Student: The target is a bacterial dinitrogenase iron-molybdenum cofactor biosynthesis protein.

Its sequence is: MIAIPLSKEDSTVISDLYGNAPYFALLDLSSGYFNVKENIGCGNGLETAKCVEELGAKSTIFYHMGEGVFNHLNENKVKVYSAAKTYLTIEDIYRNILNKSCKVVTKENCESLLDSGTTSCSCECDKN

The starting minibinder is: MSLEEQLEEAVKEFRKIQKKIIRSSGEPQEFDPVDVILEAEDLELVLEAAEELAKDESLSPDRRKLARITIRMVKLQMKIRAQ

Folding the sequences together gives this model.
Amino acid sequence: MIAIPLSKEDSTVISDLYGNAPYFALLDLSSGYFNVKENIGCGNGLETAKCVEELGAKSTIFYHMGEGVFNHLNENKVKVYSAAKTYLTIEDIYRNILNKSCKVVTKENCESLLDSGTTSCSCECDKN
Amino acid sequence: MSLEEQLEEAVKEFRKIQKKIIRSSGEPQEFDPVDVILEAEDLELVLEAAEELAKDESLSPDRRKLARITIRMVKLQMKIRAQ
């Protein structure tokens, strides 16, 4: 299962937001089947990471993600993909993952792919 | 029976079970996953995912059956590519 952040329950396009995404699609990589679940951690990056893990996701994908969120997912053996661009559909993500077109975030490359772990004063402030 | 014919049979079974799941759950399905699976560069990733889900007791019997069919399709496709 890969967890894909969604801005709406009926959206099929990846959300730009991770910790403030209200829903996740859980995509089964073996069948292309997915279902949509609420993000019970919405508004908090760490609680979002815990939600993704509790939903049973073995991997996830993001457009924006903080370093603290990545560290939690990585420590819990959730593989983290970078979408690299926005407006990807669930089908686009499925194709891209199965064709090795998404970068896997690691401790070695995370600074270039993640948002800073510092507190920011944006419209969507996440706490690390 | 040829590998290609065996694959065609597995695809038909996949689509039959997929339609059953969609009708019973009402969950969204917006694309044909068979083409994505069979065209995949990373068939091992699909196989690993399917093997894990085939034994996942939290899934419905139909979802586990779909995973078993995917294992068969992927193994057949791997053999076809090796020819």

Every structure and binding outcome here comes from computation, not experiment.

What does the first step, Thr70Tyr in the binder, do?

Tutor: The modelled interaction gets much weaker. Thr70, in helix 4, hydrogen-bonds to the backbone of target Ser30. Tyrosine instead reaches target Leu29, Tyr94 and Leu98, but the binder shifts and its Glu41 loses a backbone bond to Leu98. The ring is probably too large here.

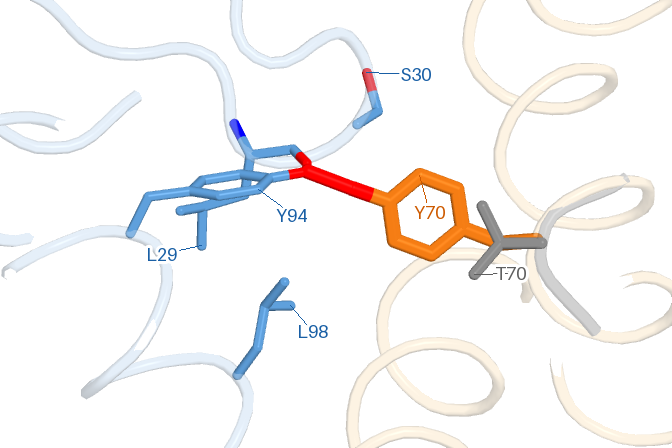
Thr70Tyr near target Leu29, Ser30, Tyr94 and Leu98, with the old binder overlaid on the new pose (old side chain gray, new orange, target blue). Dashes in these pictures mark polar contacts in a single prediction; the text goes by what most predictions agree on, which may be fewer bonds.

Student: What about Phe31Lys with Ala40Ile?

Tutor: The modelled interaction is far weaker, with no reliable placement of the binder. These loop positions originally touch target Gly32, Glu91 and Tyr94 through Phe31, and target Leu98 through Ala40. Trading the aromatic ring for a charge may be costly, but neither mutation is isolated.

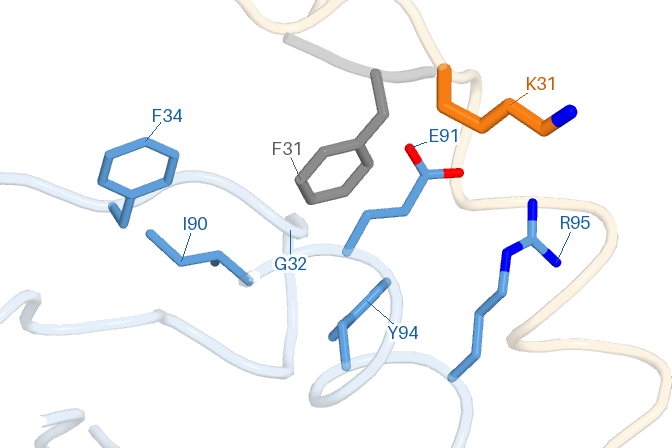
Phe31Lys beside target Gly32, Glu91 and Tyr94.

Student: And Ile21Met with Ala40Phe?

Tutor: This pair also greatly weakens the modelled interaction and leaves the binder's position uncertain. Beforehand, Ile21 in helix 1 rests against target Tyr33. Phenylalanine might crowd target Leu98 where alanine fits, though the methionine could contribute.

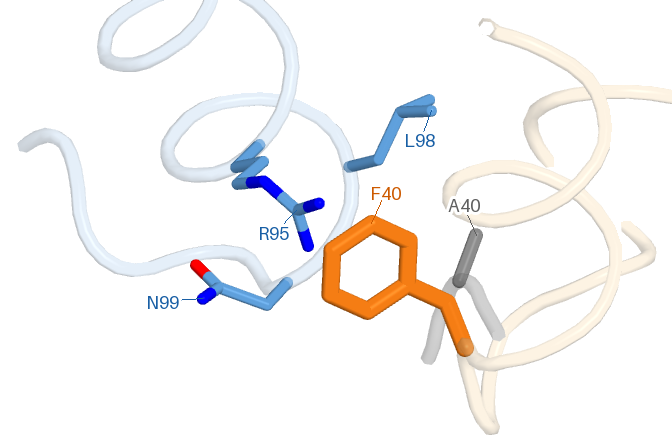
Ala40Phe near target Arg95, Leu98 and Asn99.

Student: How do Glu27Gln, Ile37Ser, Glu41Asp and Asp42Glu fare?

Tutor: They give a much weaker modelled interaction, with no trustworthy structure to inspect. In the current lead, Glu27 grazes the target, Ile37 meets target Ser31, and the backbones of Glu41 and Asp42 bond to that of target Leu98. Serine removes hydrophobic surface and the acid swaps might disturb the loop, but their effects cannot be separated.

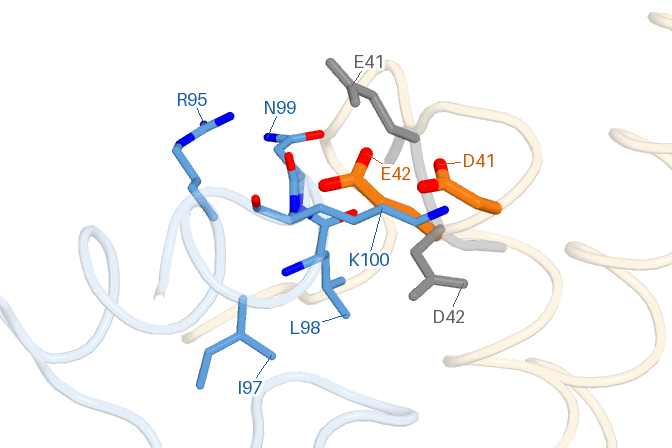
Asp42Glu and Glu41Asp, overlaid on the earlier pose, near target Leu98, Asn99 and Lys100.

Student: What happens with Glu30His?

Tutor: The modelled interaction gets stronger, making this the current lead. At this loop position glutamate touches target Thr12, while histidine also reaches target Phe34. That added ring contact plausibly helps, even though binder Glu39 loses its salt bridge to target Arg95.

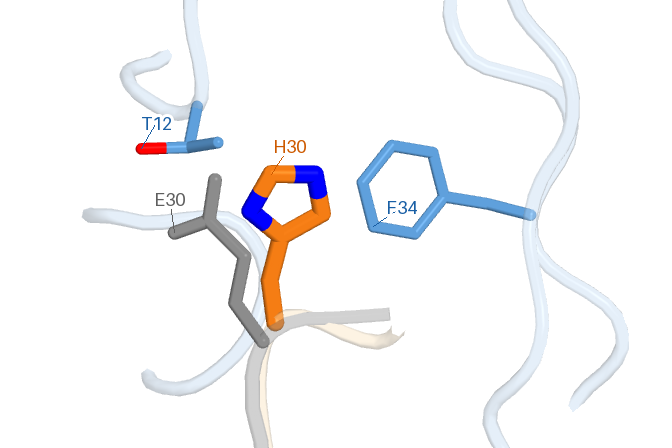
Glu30His with target Thr12 and Phe34.

Student: And Arg63Asn?

Tutor: The modelled interaction is about the same, so Arg63 stays. In helix 4, it forms a salt bridge with target Asp28 and contacts target Ser30. Asparagine hydrogen-bonds to both, which may compensate for the lost charge pair.

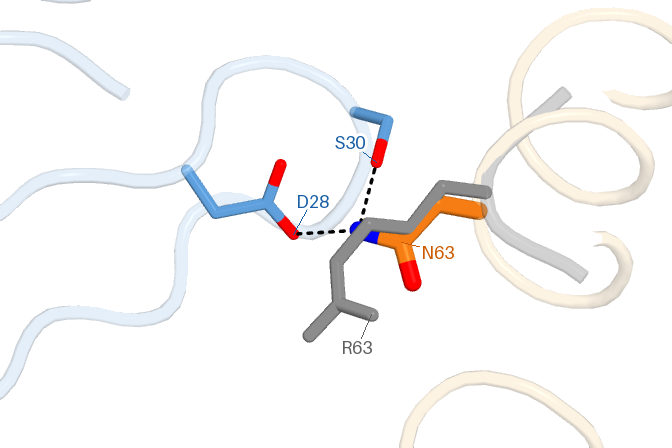
Arg63Asn with target Asp28 and Ser30.

Student: What comes of Phe14Tyr, Gln18Lys, Asp35Gly and Ala49Gln?

Tutor: Together they make the modelled interaction far weaker. Binder positions 14 and 18 keep similar contacts, position 49 moves from target Leu98 to Leu29, and binder Ser25 loses a hydrogen bond to target Tyr33. Position 35 has no lasting target contact, but glycine could destabilize helix 2. The contacts identify no single cause.

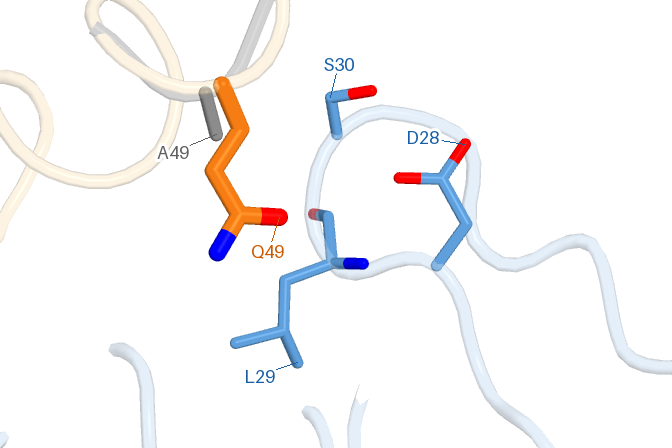
Ala49Gln near target Asp28, Leu29 and Ser30, with the old binder overlaid on the new pose.

Student: What does Ala40Leu do alone?

Tutor: It weakens the modelled interaction. The current lead's alanine only brushes target Asn99, whereas leucine lies against target Leu98, and other contacts appear too. Those gains do not explain the result; perhaps this loop accommodates a small residue more easily.

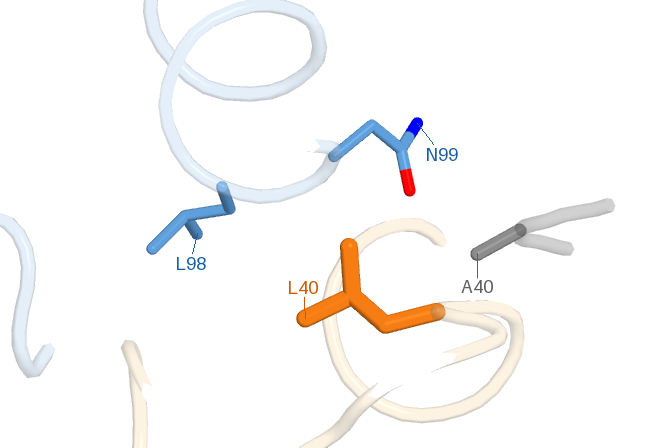
Ala40Leu beside target Leu98 and Asn99.

Student: How about Phe31His with Val46Phe?

Tutor: The modelled interaction becomes much weaker, and no dependable arrangement emerges. Binder Phe31 normally covers target Gly32, Ile90, Glu91 and Tyr94, while Val46 in helix 3 meets target Leu98. Histidine is less hydrophobic than phenylalanine, and a ring at 46 needs more room, so either could spoil the fit.

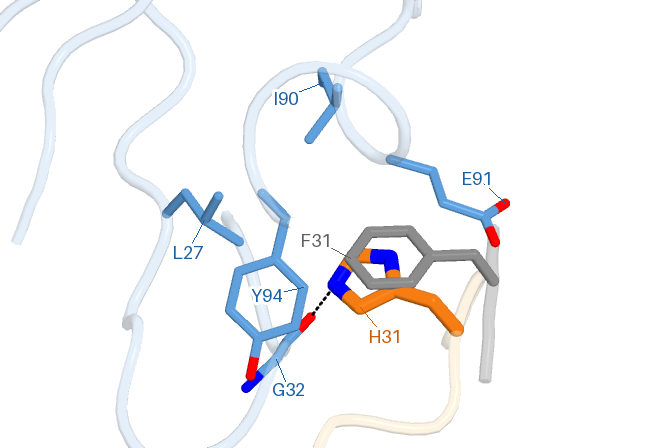
Phe31His among target Leu27, Gly32, Ile90, Glu91 and Tyr94.

Student: And Ile21Arg with Val36Ile?

Tutor: This step strengthens the modelled interaction, and both mutations join the current lead. Binder position 21 goes from skimming target Asp28 to lying against target Tyr33. In helix 2, Ile36 keeps valine's contacts with target Glu91, Tyr94 and Arg95, perhaps filling the space better. Binder Glu52 gains a salt bridge to target Lys58, while binder Arg63 loses its own. Neither mutation can take sole credit.

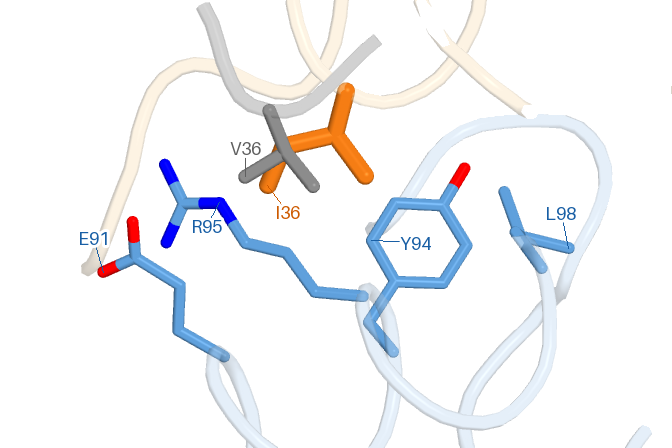
Val36Ile with target Glu91, Tyr94, Arg95 and Leu98.

Student: What about Glu27Leu, Ile37Leu, Glu41Gln and Leu45Thr?

Tutor: A far weaker modelled interaction results. Binder positions 37 and 41 keep their contacts, but position 27 trades a hydrogen bond to target Tyr33 for contact with target Asn35. Binder Leu45 sits against target Leu29 and Leu98, whereas threonine scarcely reaches Leu29. Losing that hydrophobic cover may contribute, as may the loss of the salt bridge to target Lys58.

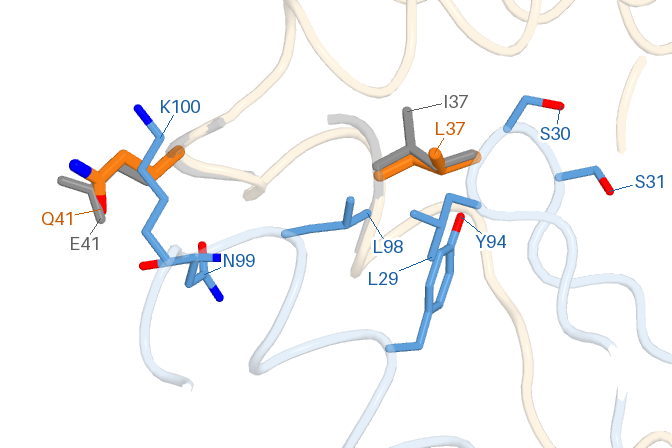
Glu41Gln and Ile37Leu near target Ser31, Tyr94, Leu98 and Asn99.

Student: What if Phe14Tyr and Gln18Lys come by themselves?

Tutor: The modelled interaction gets weaker. In helix 1, Phe14 touches target Ser31 and Gln18 grazes it. Both replacements hydrogen-bond to its backbone, but binder Arg21 and Leu66 lose their contacts with target Tyr33 and Ser31, respectively. The new bonds may not repay the cost of stripping water from polar groups.

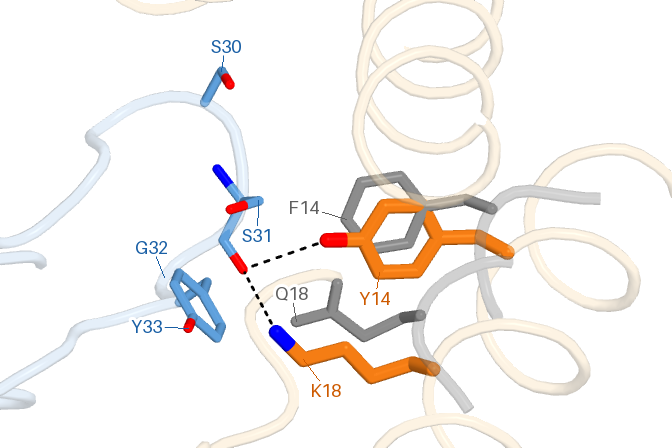
Gln18Lys and Phe14Tyr beside target Ser30, Ser31, Gly32 and Tyr33.

Student: How do Gln18Arg, Arg21Ile, His30Glu and Ala49Glu fare?

Tutor: The modelled interaction grows stronger, so the current lead takes all four, returning positions 21 and 30 to their starting residues. Arg18 hydrogen-bonds to the backbone of target Ser31. Where Ala49 simply touches target Leu29, glutamate bonds to the backbones of target Met1 and Leu29, despite the like charge of target Asp28 nearby. Binder Ile21 keeps the contact with target Tyr33, and while binder Glu30 disengages, neighbouring Gln29 picks up target Tyr33 and Phe34. The new bonds to backbone may explain the gain, though none is isolated.

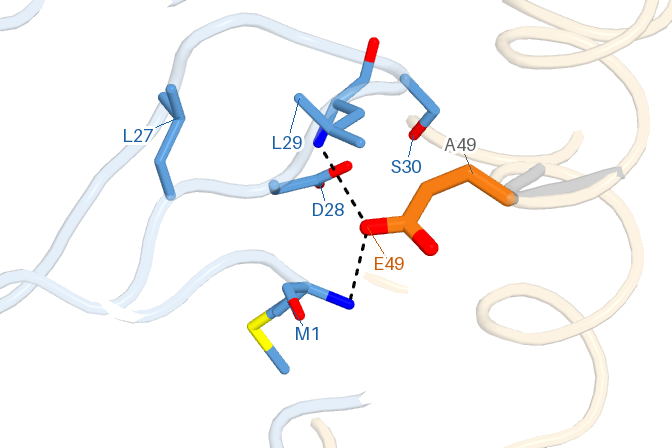
Ala49Glu with target Met1, Asp28, Leu29 and Ser30.

Student: And Gln29Lys with Glu52Asp?

Tutor: The modelled interaction hardly changes, and neither is kept. Binder position 29 leaves target Tyr33 and Phe34 for Thr12, and the shorter Asp52 loses touch with target Lys58. New contacts from binder Phe31 and Ile37 may offset those losses.

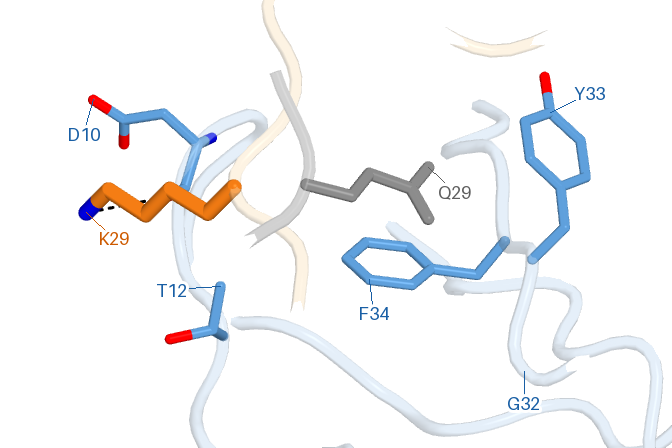
Gln29Lys near target Thr12, Tyr33 and Phe34.

Student: What do Arg18Tyr, Ile21Glu, Asp42Glu and Glu52Lys do?

Tutor: They weaken the modelled interaction. Binder Glu42 adds a salt bridge to target Lys100, and binder Tyr18 and Glu21 both touch target Tyr33. However, binder positions 18 and 49 lose their bonds to the backbones of target Ser31 and Leu29, and position 52, now positive, leaves target Lys58. These losses seem to outweigh the new charge pair.

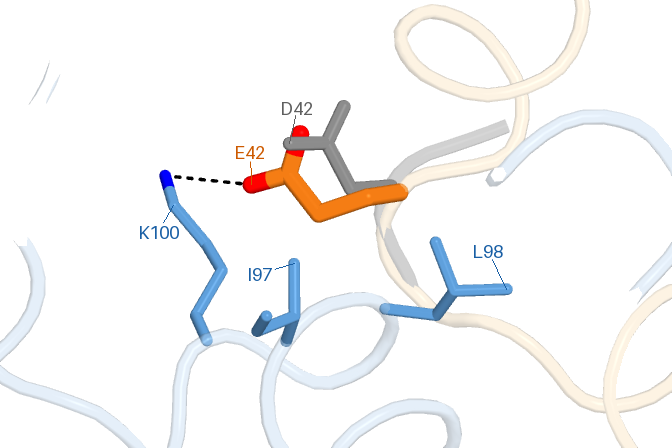
Asp42Glu beside target Ile97, Leu98 and Lys100.

Student: What about Glu41Leu?

Tutor: The modelled interaction holds about steady, so Glu41 remains. Leucine keeps the same hydrogen bonds to target Leu98 and Asn99. They come from the binder's backbone, which probably explains why such a different side chain is tolerated.

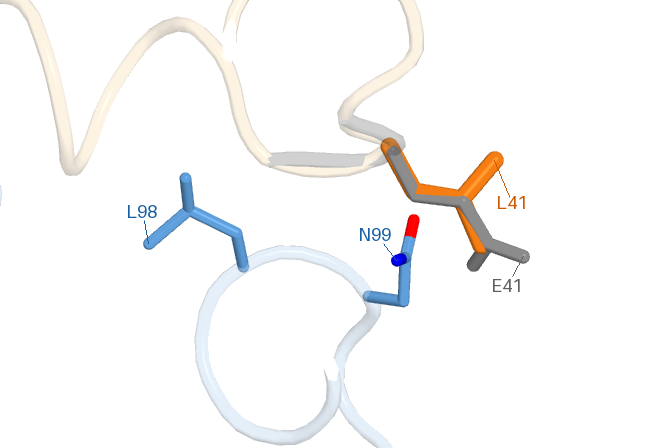
Glu41Leu with target Leu98 and Asn99.

Student: And Glu39His?

Tutor: It leaves the modelled interaction essentially unchanged and is not carried forward. Either residue at this helix 2 position only brushes target Asn99, so there seems little to gain or lose.

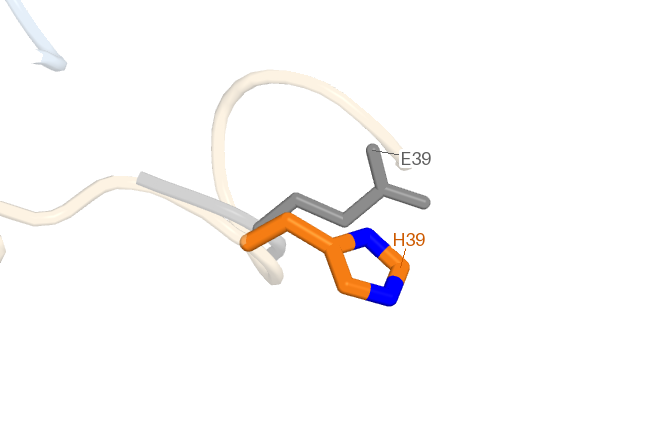
Glu39His, with no target residue close enough to draw.

Student: Which design is best overall, and what does this target want?

Tutor: The best comes from the step introducing Arg18 and Glu49. It differs from the start by Gln18Arg, Val36Ile and Ala49Glu, and its modelled interaction is far stronger, with a confidently predicted interface.

Its sequence is: MSLEEQLEEAVKEFRKIRKKIIRSSGEPQEFDPVDIILEAEDLELVLEEAEELAKDESLSPDRRKLARITIRMVKLQMKIRAQ

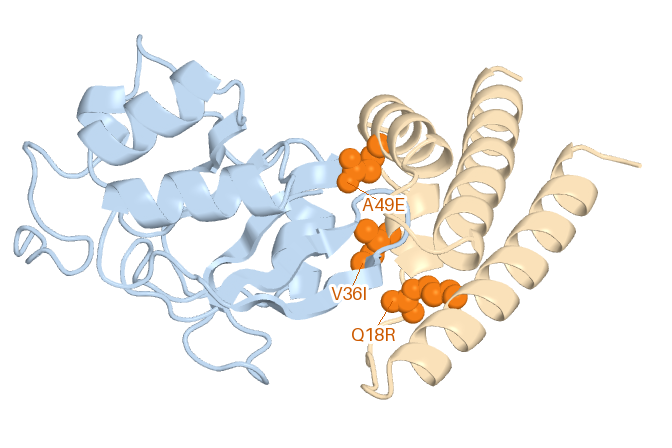
The final complex, with the target pale blue, the binder pale orange and side chains differing from the start as orange spheres.

Tutor: The predictions favor hydrophobic cover over target Tyr94, Leu98 and Leu29, supplied by the binder's aromatic Phe31 and aliphatic Ile36, Ile37, Leu45 and Val46. They also favor hydrogen bonds to the target's backbone: binder Arg18 to Ser31, Glu49 to Met1 and Leu29, and compact Thr70 to Ser30. Binder positions 41 and 42 hold target Leu98 through their own backbone, and side chains at 39, 41 and 63 tolerate the single swaps tried.

The predictions disfavor tyrosine at binder position 70, bulk at 40, and Tyr14 paired with Lys18. Polar replacements at 31, 37 or 45, a ring at 46 and glycine in helix 2 also look risky, though each appears only alongside other mutations.